A tyrosine on a helix of the S-layer homology domain-containing protein from the Bacillus cereus group meets two phenylalanines and an asparagine of the starting binder. Around it, this target offers a hydrophobic patch and several charged side chains. The binder is a three-helix miniprotein of 63 residues.

Target sequence: YGDGKYGPDDILTREQMAQVLTNAFKFKGTKTTKFADVDKNSWAYGAISALEENGVTIGTGGNMYSPQMHVTREAYSQFLYNSINVVEKKKPETKP

Starting binder: MSAEELRRRAKAVFEKVEENPEETGGAFRSFNQRLASGEISTEREDIAEALNELAEEVDAALS

The two are predicted to dock like this:
Amino acid sequence: YGDGKYGPDDILTREQMAQVLTNAFKFKGTKTTKFADVDKNSWAYGAISALEENGVTIGTGGNMYSPQMHVTREAYSQFLYNSINVVEKKKPETKP
Amino acid sequence: MSAEELRRRAKAVFEKVEENPEETGGAFRSFNQRLASGEISTEREDIAEALNELAEEVDAALS
Repeated sequence: YGDGKYGPDDILTREQMAQVLTNAFKFKGTKTTKFADVDKNSWAYGAISALEENGVTIGTGGNMYSPQMHVTREAYSQFLYNSINVVEKKKPETKP
Repeated sequence: MSAEELRRRAKAVFEKVEENPEETGGAFRSFNQRLASGEISTEREDIAEALNELAEEVDAALS
């Protein structure tokens, strides 16, 4: 089926992860990204910019996001954690 | 569960995916698509449940 033989790779790139998380958490960005290696004509530009603006990512160092790099297990788990915390910090506290 | 515990749980299941991409890539792709589409709610407990389901699918693929 689609188990690993469907699509170009079974591995997720950082730009694909950015799109997943931005769509899932509904992050919005209104600013340009500071990352030098993210082309503003890239399909992922808006998603990466939204993650950066919301504090989910600081890139890979050297003012780079590394959009085509394979996401590691540490990176994805950290982005997921950051995304949850960002959304929870923006909500009023909900108590029973 | 805490966001930190959720992060540790996610890392453990993603590690199995990364180490076994042929066997587990379909389950991982499905998880990512469901998250991006809104099928999985972004509430912490709903994400934790989805990660548990992914872990079960991954374990089944490796058995």

All structures and binding effects here are computed, and only experiments could confirm them. Each variant mutates the binder and is compared with the working design, meaning the best so far.

Q: What does p.Ile47Leu do in helix 3?

A: It is predicted to be harmless, but brings no gain and is not kept. Ile47 rests against target Phe25 and Ile84. Leucine, equally large but branched farther from the backbone, retains only Ile84, which appears tolerable here.

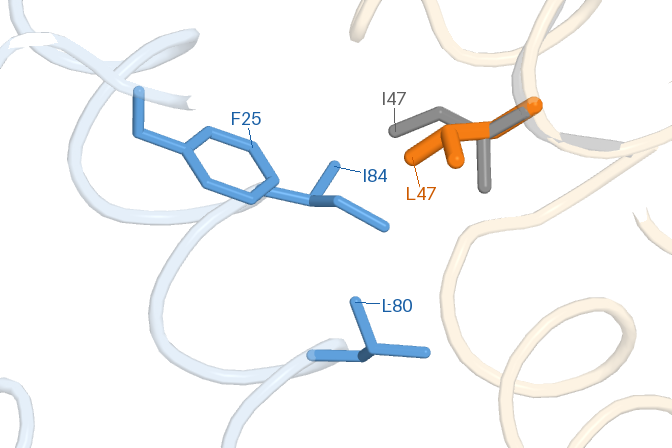
The p.Ile47Leu site, with the old side chain gray, the new one orange, and target Phe25, Leu80 and Ile84 blue. These views use one predicted model apiece and draw its polar contacts as dashes; the text counts only contacts that most of the models share.

Q: How does p.Asn32Asp fare in helix 2?

A: It ranks worse. Asn32 both lies against target Tyr76 and hydrogen-bonds to it. Aspartate keeps the bond but shifts its packing to target Val20. A negative charge may be costly in such nonpolar surroundings.

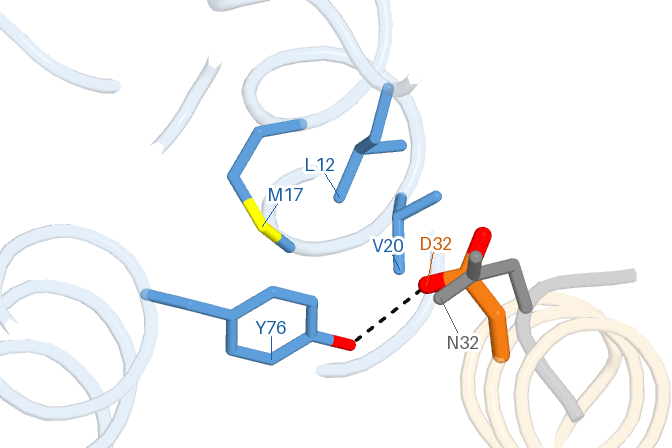
The p.Asn32Asp site with target Leu12, Met17, Val20 and Tyr76.

Q: What about p.Gly25Leu + p.Thr42Val, in helix 2 and the following loop?

A: Predicted binding is weaker. Gly25 only grazes target Asp10, whereas leucine lies against Asp9 and Asp10, poor partners for a hydrocarbon. Valine preserves threonine's contacts with target Ala24 and Phe25 but lacks its hydroxyl. Either mutation could be responsible.

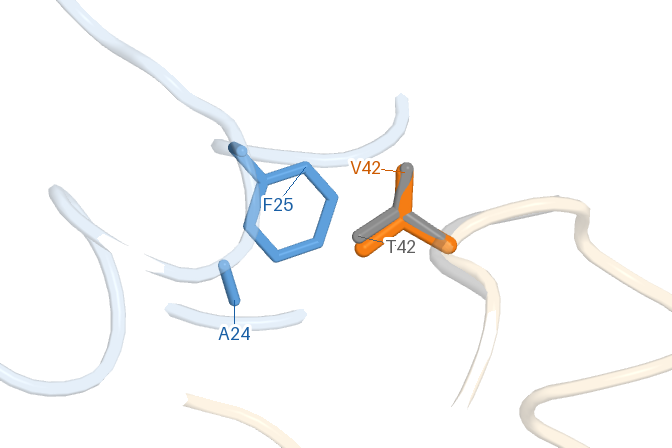
The p.Thr42Val site beside target Ala24 and Phe25.

Q: What follows from p.Gly25His + p.Arg44His, in helices 2 and 3?

A: The calculation strongly disfavors the pair. His25 finds no stable partner on the target. His44 still touches and hydrogen-bonds to target Glu88, but arginine's salt bridge is gone, as expected for a mostly neutral side chain. That loss may matter, although it is not tested alone.

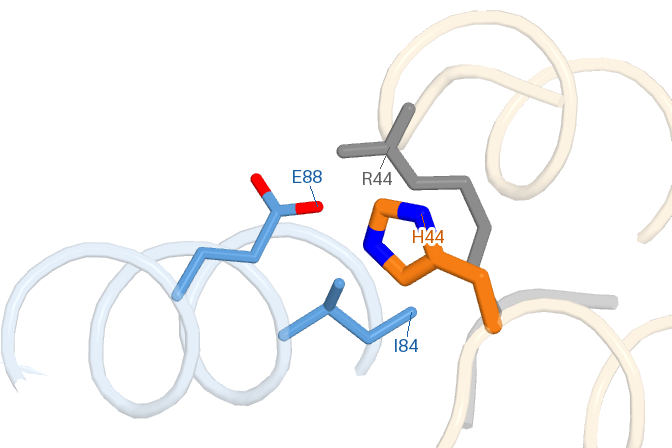
A view of p.Arg44His with target Ile84 and Glu88.

Q: How does the design respond to p.Phe14Ser + p.Asn32Met, in helices 1 and 2?

A: It ranks far worse, and the binder cannot be placed reliably. Phe14 ordinarily covers target Arg73, Tyr76 and Ser77, while Asn32 hydrogen-bonds to that same tyrosine. Serine is much smaller than phenylalanine and methionine is a poor hydrogen-bond partner, so the pair plausibly loosens the hold on Tyr76 from both helices.

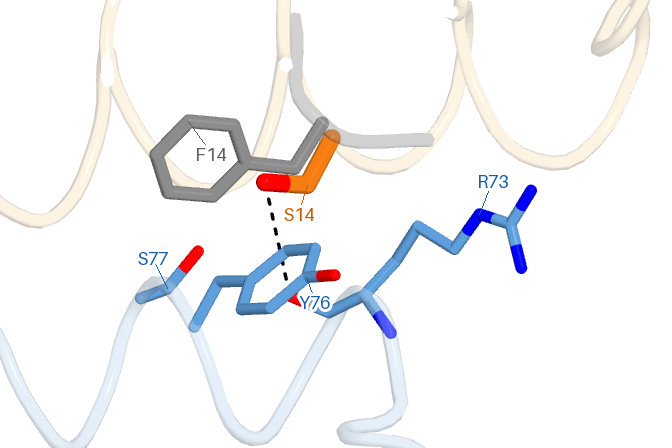
The p.Phe14Ser site with target Arg73, Tyr76 and Ser77.

Q: What is the effect of p.Ala55Leu in helix 3?

A: It is predicted to be very harmful. Ala55 has no persistent contact with the target, and the variant's placement is uncertain, so contacts do not explain the result. Leucine might crowd the binder's own fold.

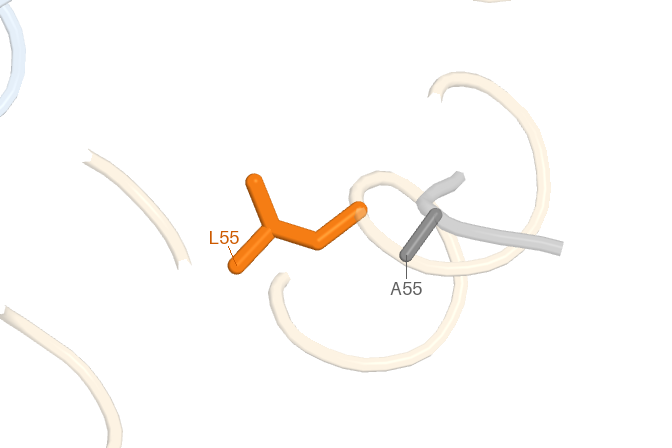
The p.Ala55Leu variant overlaid on the earlier pose, with no target residue near enough to draw.

Q: What happens when p.Glu15Arg reverses a charge in helix 1?

A: The ranking is essentially unchanged, and glutamate stays. Glu15 forms a salt bridge with target Arg73. Arginine still touches that residue but brings two positive charges together, which suggests that this bridge contributes little.

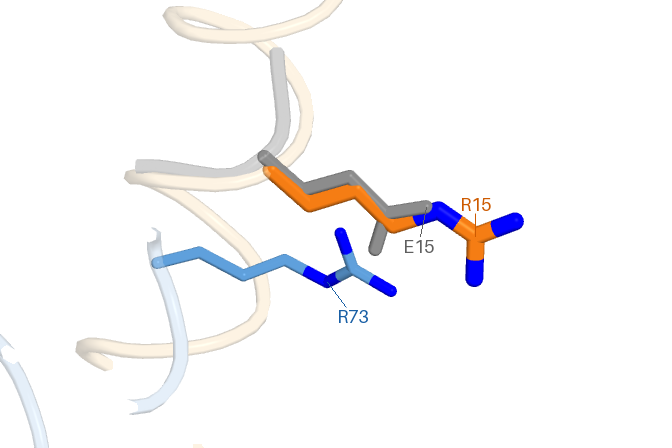
A view of p.Glu15Arg beside target Arg73.

Q: How does p.Asn32His fare in helix 2?

A: It ranks better and enters the working design. Histidine keeps asparagine's packing and hydrogen bond with target Tyr76 and also reaches Val20. Unlike aspartate, it engages both through a largely neutral ring, which may explain the difference. Helix 1 adjusts too: binder Ala10 gains target Tyr76, and binder Phe14 trades target Ser77 for Thr72.

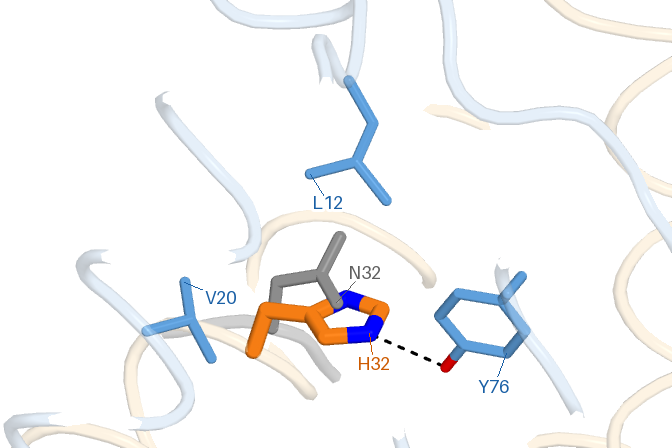
The p.Asn32His site with target Leu12, Val20 and Tyr76.

Q: What comes of adding a hydroxyl in helix 2 with p.Phe28Tyr?

A: The modelled interaction gets weaker. Both rings touch target Tyr76, but tyrosine exchanges target Leu12 for Asp10. Among other shifts, binder Ala10 loses target Tyr76 and Ser77. The hydroxyl may draw the ring toward polar surroundings and disturb the neighboring fit.

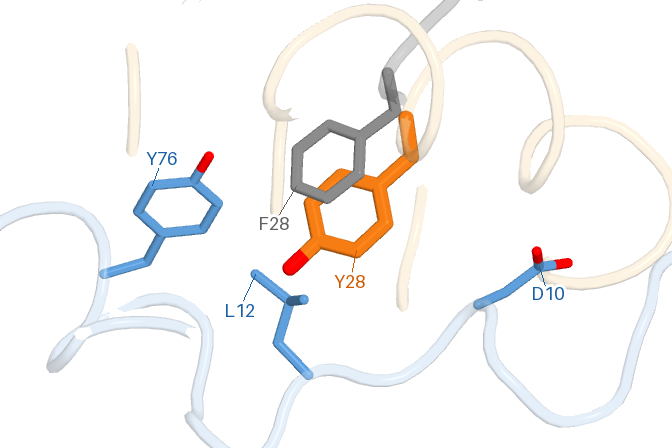
A view of p.Phe28Tyr with target Asp10, Leu12 and Tyr76.

Q: And p.Ala3Lys + p.Lys11Glu, both in helix 1?

A: Predicted binding is much weaker, with no dependable model of the complex. In the working design, Ala3 touches target Tyr81 and Lys11 forms a salt bridge with target Glu74. The pair puts a long charged chain at the first contact and a like charge at the second, and both could contribute.

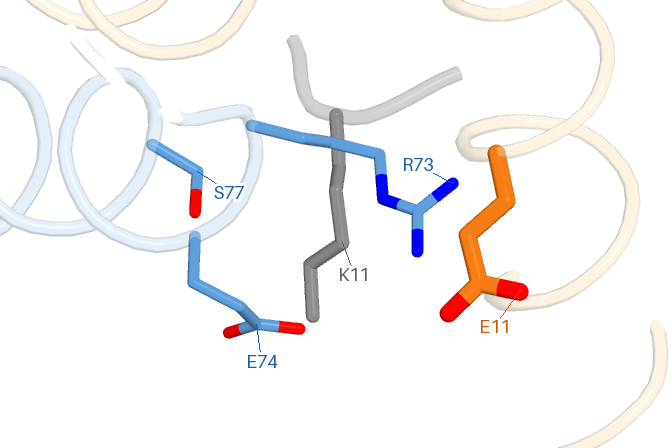
The p.Lys11Glu site overlaid on the earlier pose, with target Arg73, Glu74 and Ser77.

Q: What does p.Leu6Ile do in helix 1?

A: It is strongly disfavored by the calculation. Leu6 sits against target Ile84, while the isoleucine variant has no trustworthy bound position. Branching next to the backbone may fit badly here, and it generally suits helices less well.

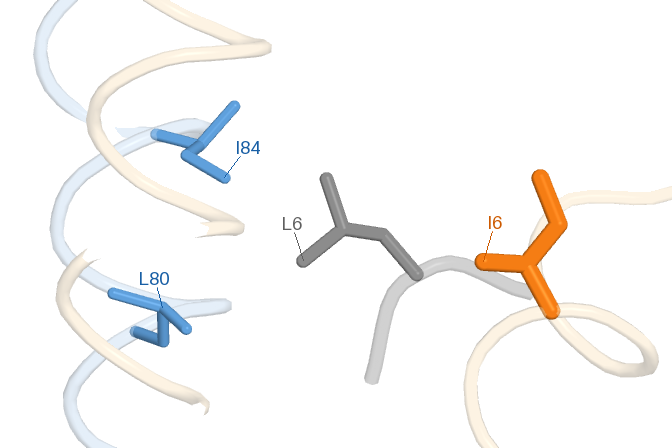
The p.Leu6Ile variant overlaid on the earlier pose, with target Leu80 and Ile84.

Q: How does p.Ala3Leu fare near the start of helix 1?

A: It ranks far worse. Alanine makes a compact contact with target Tyr81, but with leucine the binder's placement becomes unreliable. The added bulk may be hard to accommodate in this version of the interface, though there are no new contacts to confirm that.

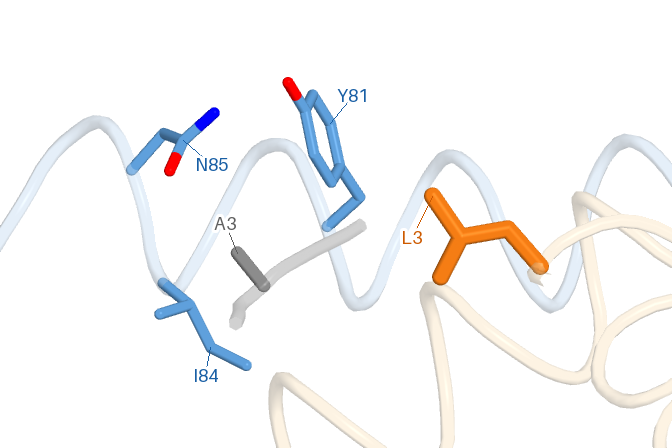
The p.Ala3Leu variant overlaid on the earlier pose, with target Tyr81, Ile84 and Asn85.

Q: What about p.Phe31Leu + p.Glu43Arg, in helix 2 and the following loop?

A: The pair is predicted to be very harmful and leaves the bound arrangement uncertain. Phe31 only brushes target Tyr76, though it may support the binder's core. Glu43 forms a salt bridge with target Lys91, which arginine would be expected to repel. The two effects cannot be separated.

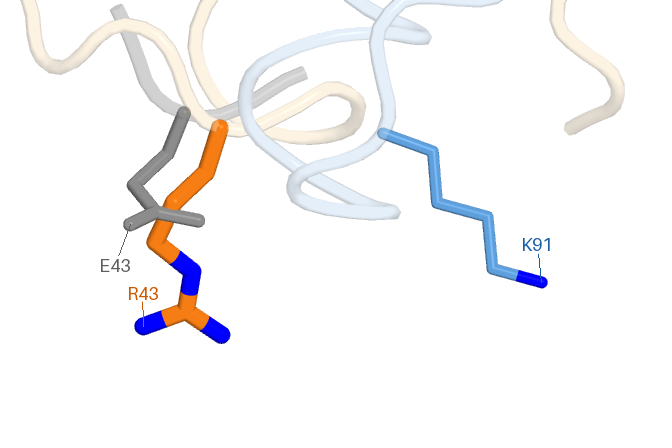
A view of p.Glu43Arg beside target Lys91.

Q: What results from p.Arg29Val + p.Ala36Phe in helix 2?

A: The modelled interaction gets much weaker. Arg29 skims target Asp9 and Asp10, whereas valine meets target Tyr6. Ala36 touches target Val20, and phenylalanine adds Gln19 and Asn23, with a backbone hydrogen bond to the latter. Meanwhile, binder Ala10 loses target Tyr76 and Ser77, and binder Lys11 loses target Arg73. The gains on one helix may come at the price of unseating another.

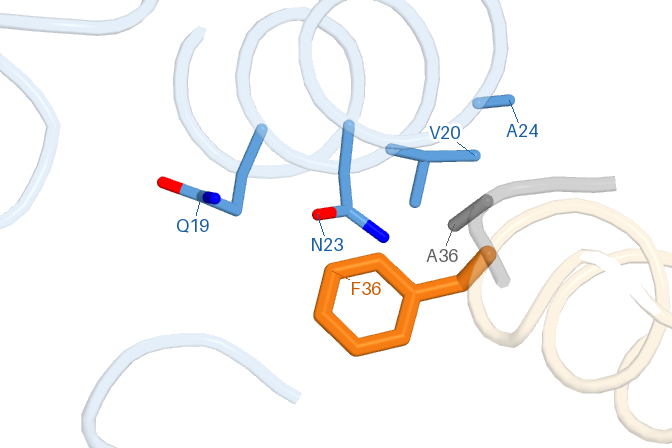
The p.Ala36Phe site with target Gln19, Val20, Asn23 and Ala24.

Q: How does the design take p.Leu6Met + p.Glu43Ile, in helix 1 and the loop before helix 3?

A: It ranks far worse, and no reliable complex emerges. Flexible methionine replaces the leucine lying against target Ile84, while isoleucine cannot maintain the salt bridge to target Lys91. Either change might account for the decline.

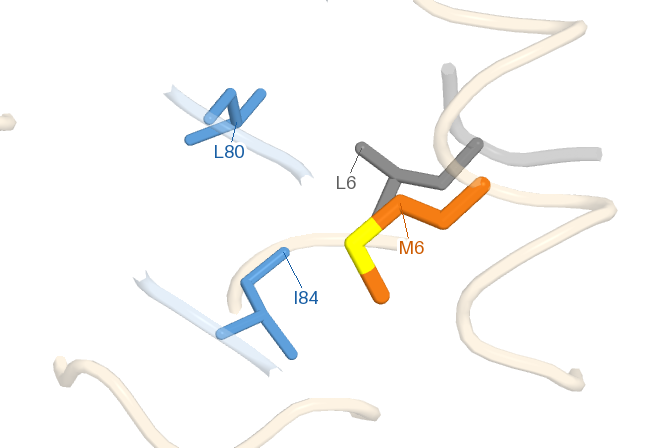
A view of p.Leu6Met with target Leu80 and Ile84.

Q: What does p.Ile47Leu do in helix 3 now that the binder carries His32?

A: This time predicted binding is much weaker. Ile47 still touches target Phe25 and Ile84 in the working design, but the leucine variant cannot be positioned with confidence. The contacts do not explain why a previously harmless mutation is now costly. Tolerance seems to depend on the rest of the binder.

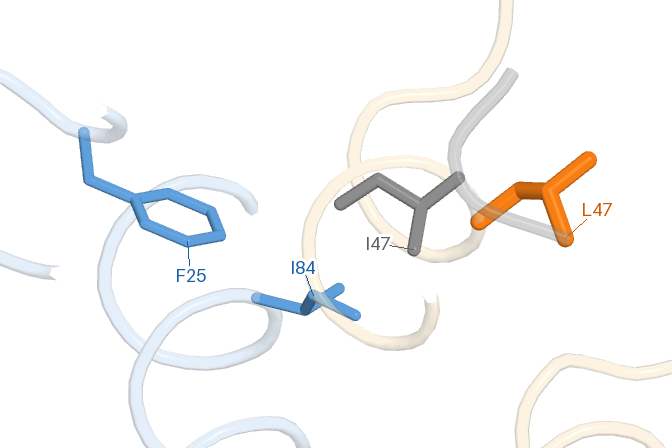
The p.Ile47Leu variant overlaid on the earlier pose, with target Phe25 and Ile84.

Q: What is the effect of p.Lys11Glu alone in helix 1?

A: It is predicted to be harmful. Glutamate stays against target Arg73 and Ser77 and makes a backbone hydrogen bond with the serine, but the salt bridge to target Glu74 becomes a meeting of negative charges. Repulsion is the likely cost. The decline is smaller than with p.Ala3Lys alongside, suggesting that mutation adds its own penalty.

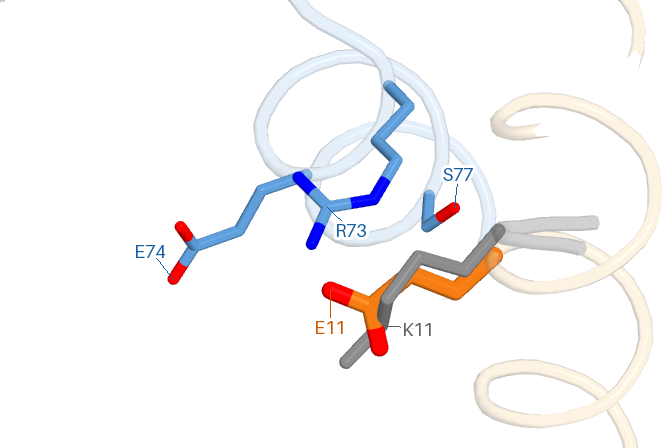
The p.Lys11Glu site with target Arg73, Glu74 and Ser77.

Q: And p.Arg44Gln + p.Ile47Val, both in helix 3?

A: The calculation strongly disfavors them and gives no secure placement. Arg44 touches target Ile84 and pairs with Glu88, while Ile47 spans target Phe25 and Ile84. Glutamine removes the charge and valine shortens the hydrophobic reach, so both may loosen this helix's hold.

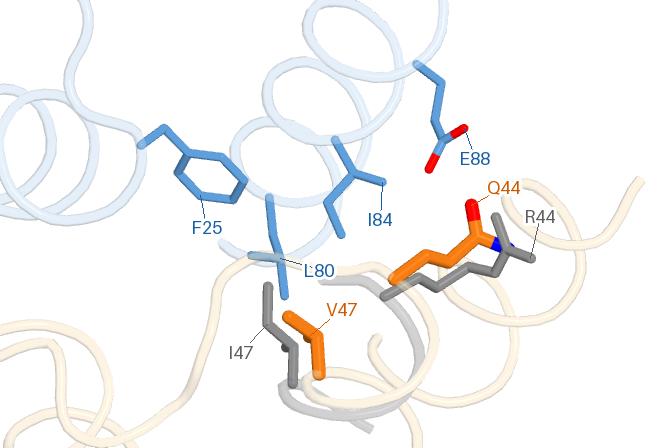
A view of p.Arg44Gln + p.Ile47Val with target Phe25, Leu80, Ile84 and Glu88.

Q: What comes of p.Ala3Leu + p.Phe14Gln in helix 1?

A: Predicted binding is stronger, and both mutations are kept. Leu3 extends alanine's contact with target Tyr81 to Ile84 and Asn85. Gln14 keeps phenylalanine's contacts with target Arg73 and Tyr76, trades Thr72 for Ile11, and hydrogen-bonds to the backbone of target Val71. Binder Val17 and Glu18 also reach target Ile11, while binder Phe28 leaves target Leu12. Since p.Ala3Leu alone ranks far worse, glutamine may reseat the helix so that leucine fits. Glutamine is not tested alone, so leucine's share of the gain is unknown.

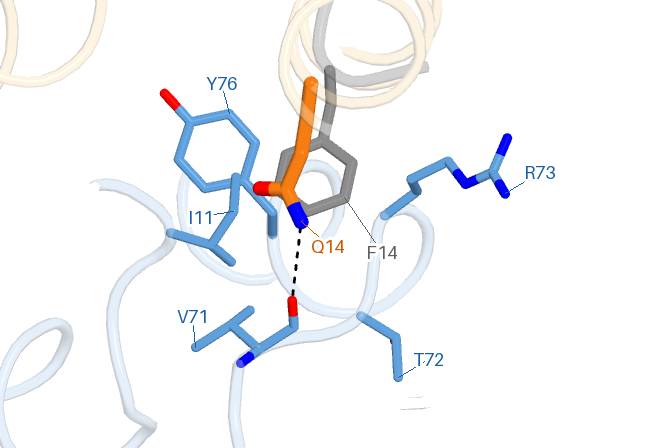
The p.Phe14Gln site with target Ile11, Val71, Thr72, Arg73 and Tyr76.

The best design overall carries p.Ala3Leu + p.Phe14Gln + p.Asn32His. It ranks far better than the start, and its interface is predicted with confidence.

Final binder: MSLEELRRRAKAVQEKVEENPEETGGAFRSFHQRLASGEISTEREDIAEALNELAEEVDAALS

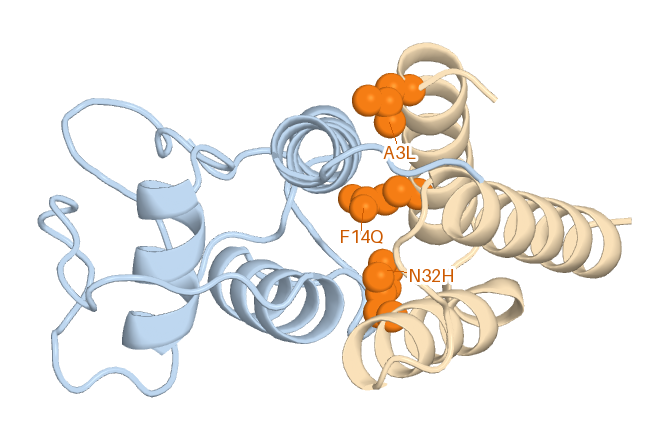
The whole final complex, with the target pale blue, the binder pale orange, and side chains that differ from the start as orange spheres.

Q: What does this target want from a binder?

A: The predictions favor surrounding target Tyr76 with side chains that combine packing and uncharged hydrogen bonds. Binder position 32 does best with histidine, which also reaches target Val20, and position 28 prefers phenylalanine to tyrosine. Glutamine at 14, bonded to the target backbone, is favored together with leucine at 3.

Along the target's hydrophobic patch at Phe25 and Ile84, the models favor keeping binder Leu6 and Ile47, where even an isomer can be costly. They also favor lysine at binder position 11, opposite target Glu74. Binder Arg44 and Glu43, paired with target Glu88 and Lys91 respectively, look worth retaining, although that evidence comes only from double mutations. Charge at binder position 15 appears to matter little in the starting design.

The predictions argue against negative charge at binder positions 11 and 32, leucine at 55, and enlarging position 3 without the accompanying glutamine. Variants with more bulk at 25 or 36 also rank lower, though neither change is isolated. Extra contacts alone do not ensure stronger predicted binding, and a mutation needs reassessing whenever the rest of the binder changes.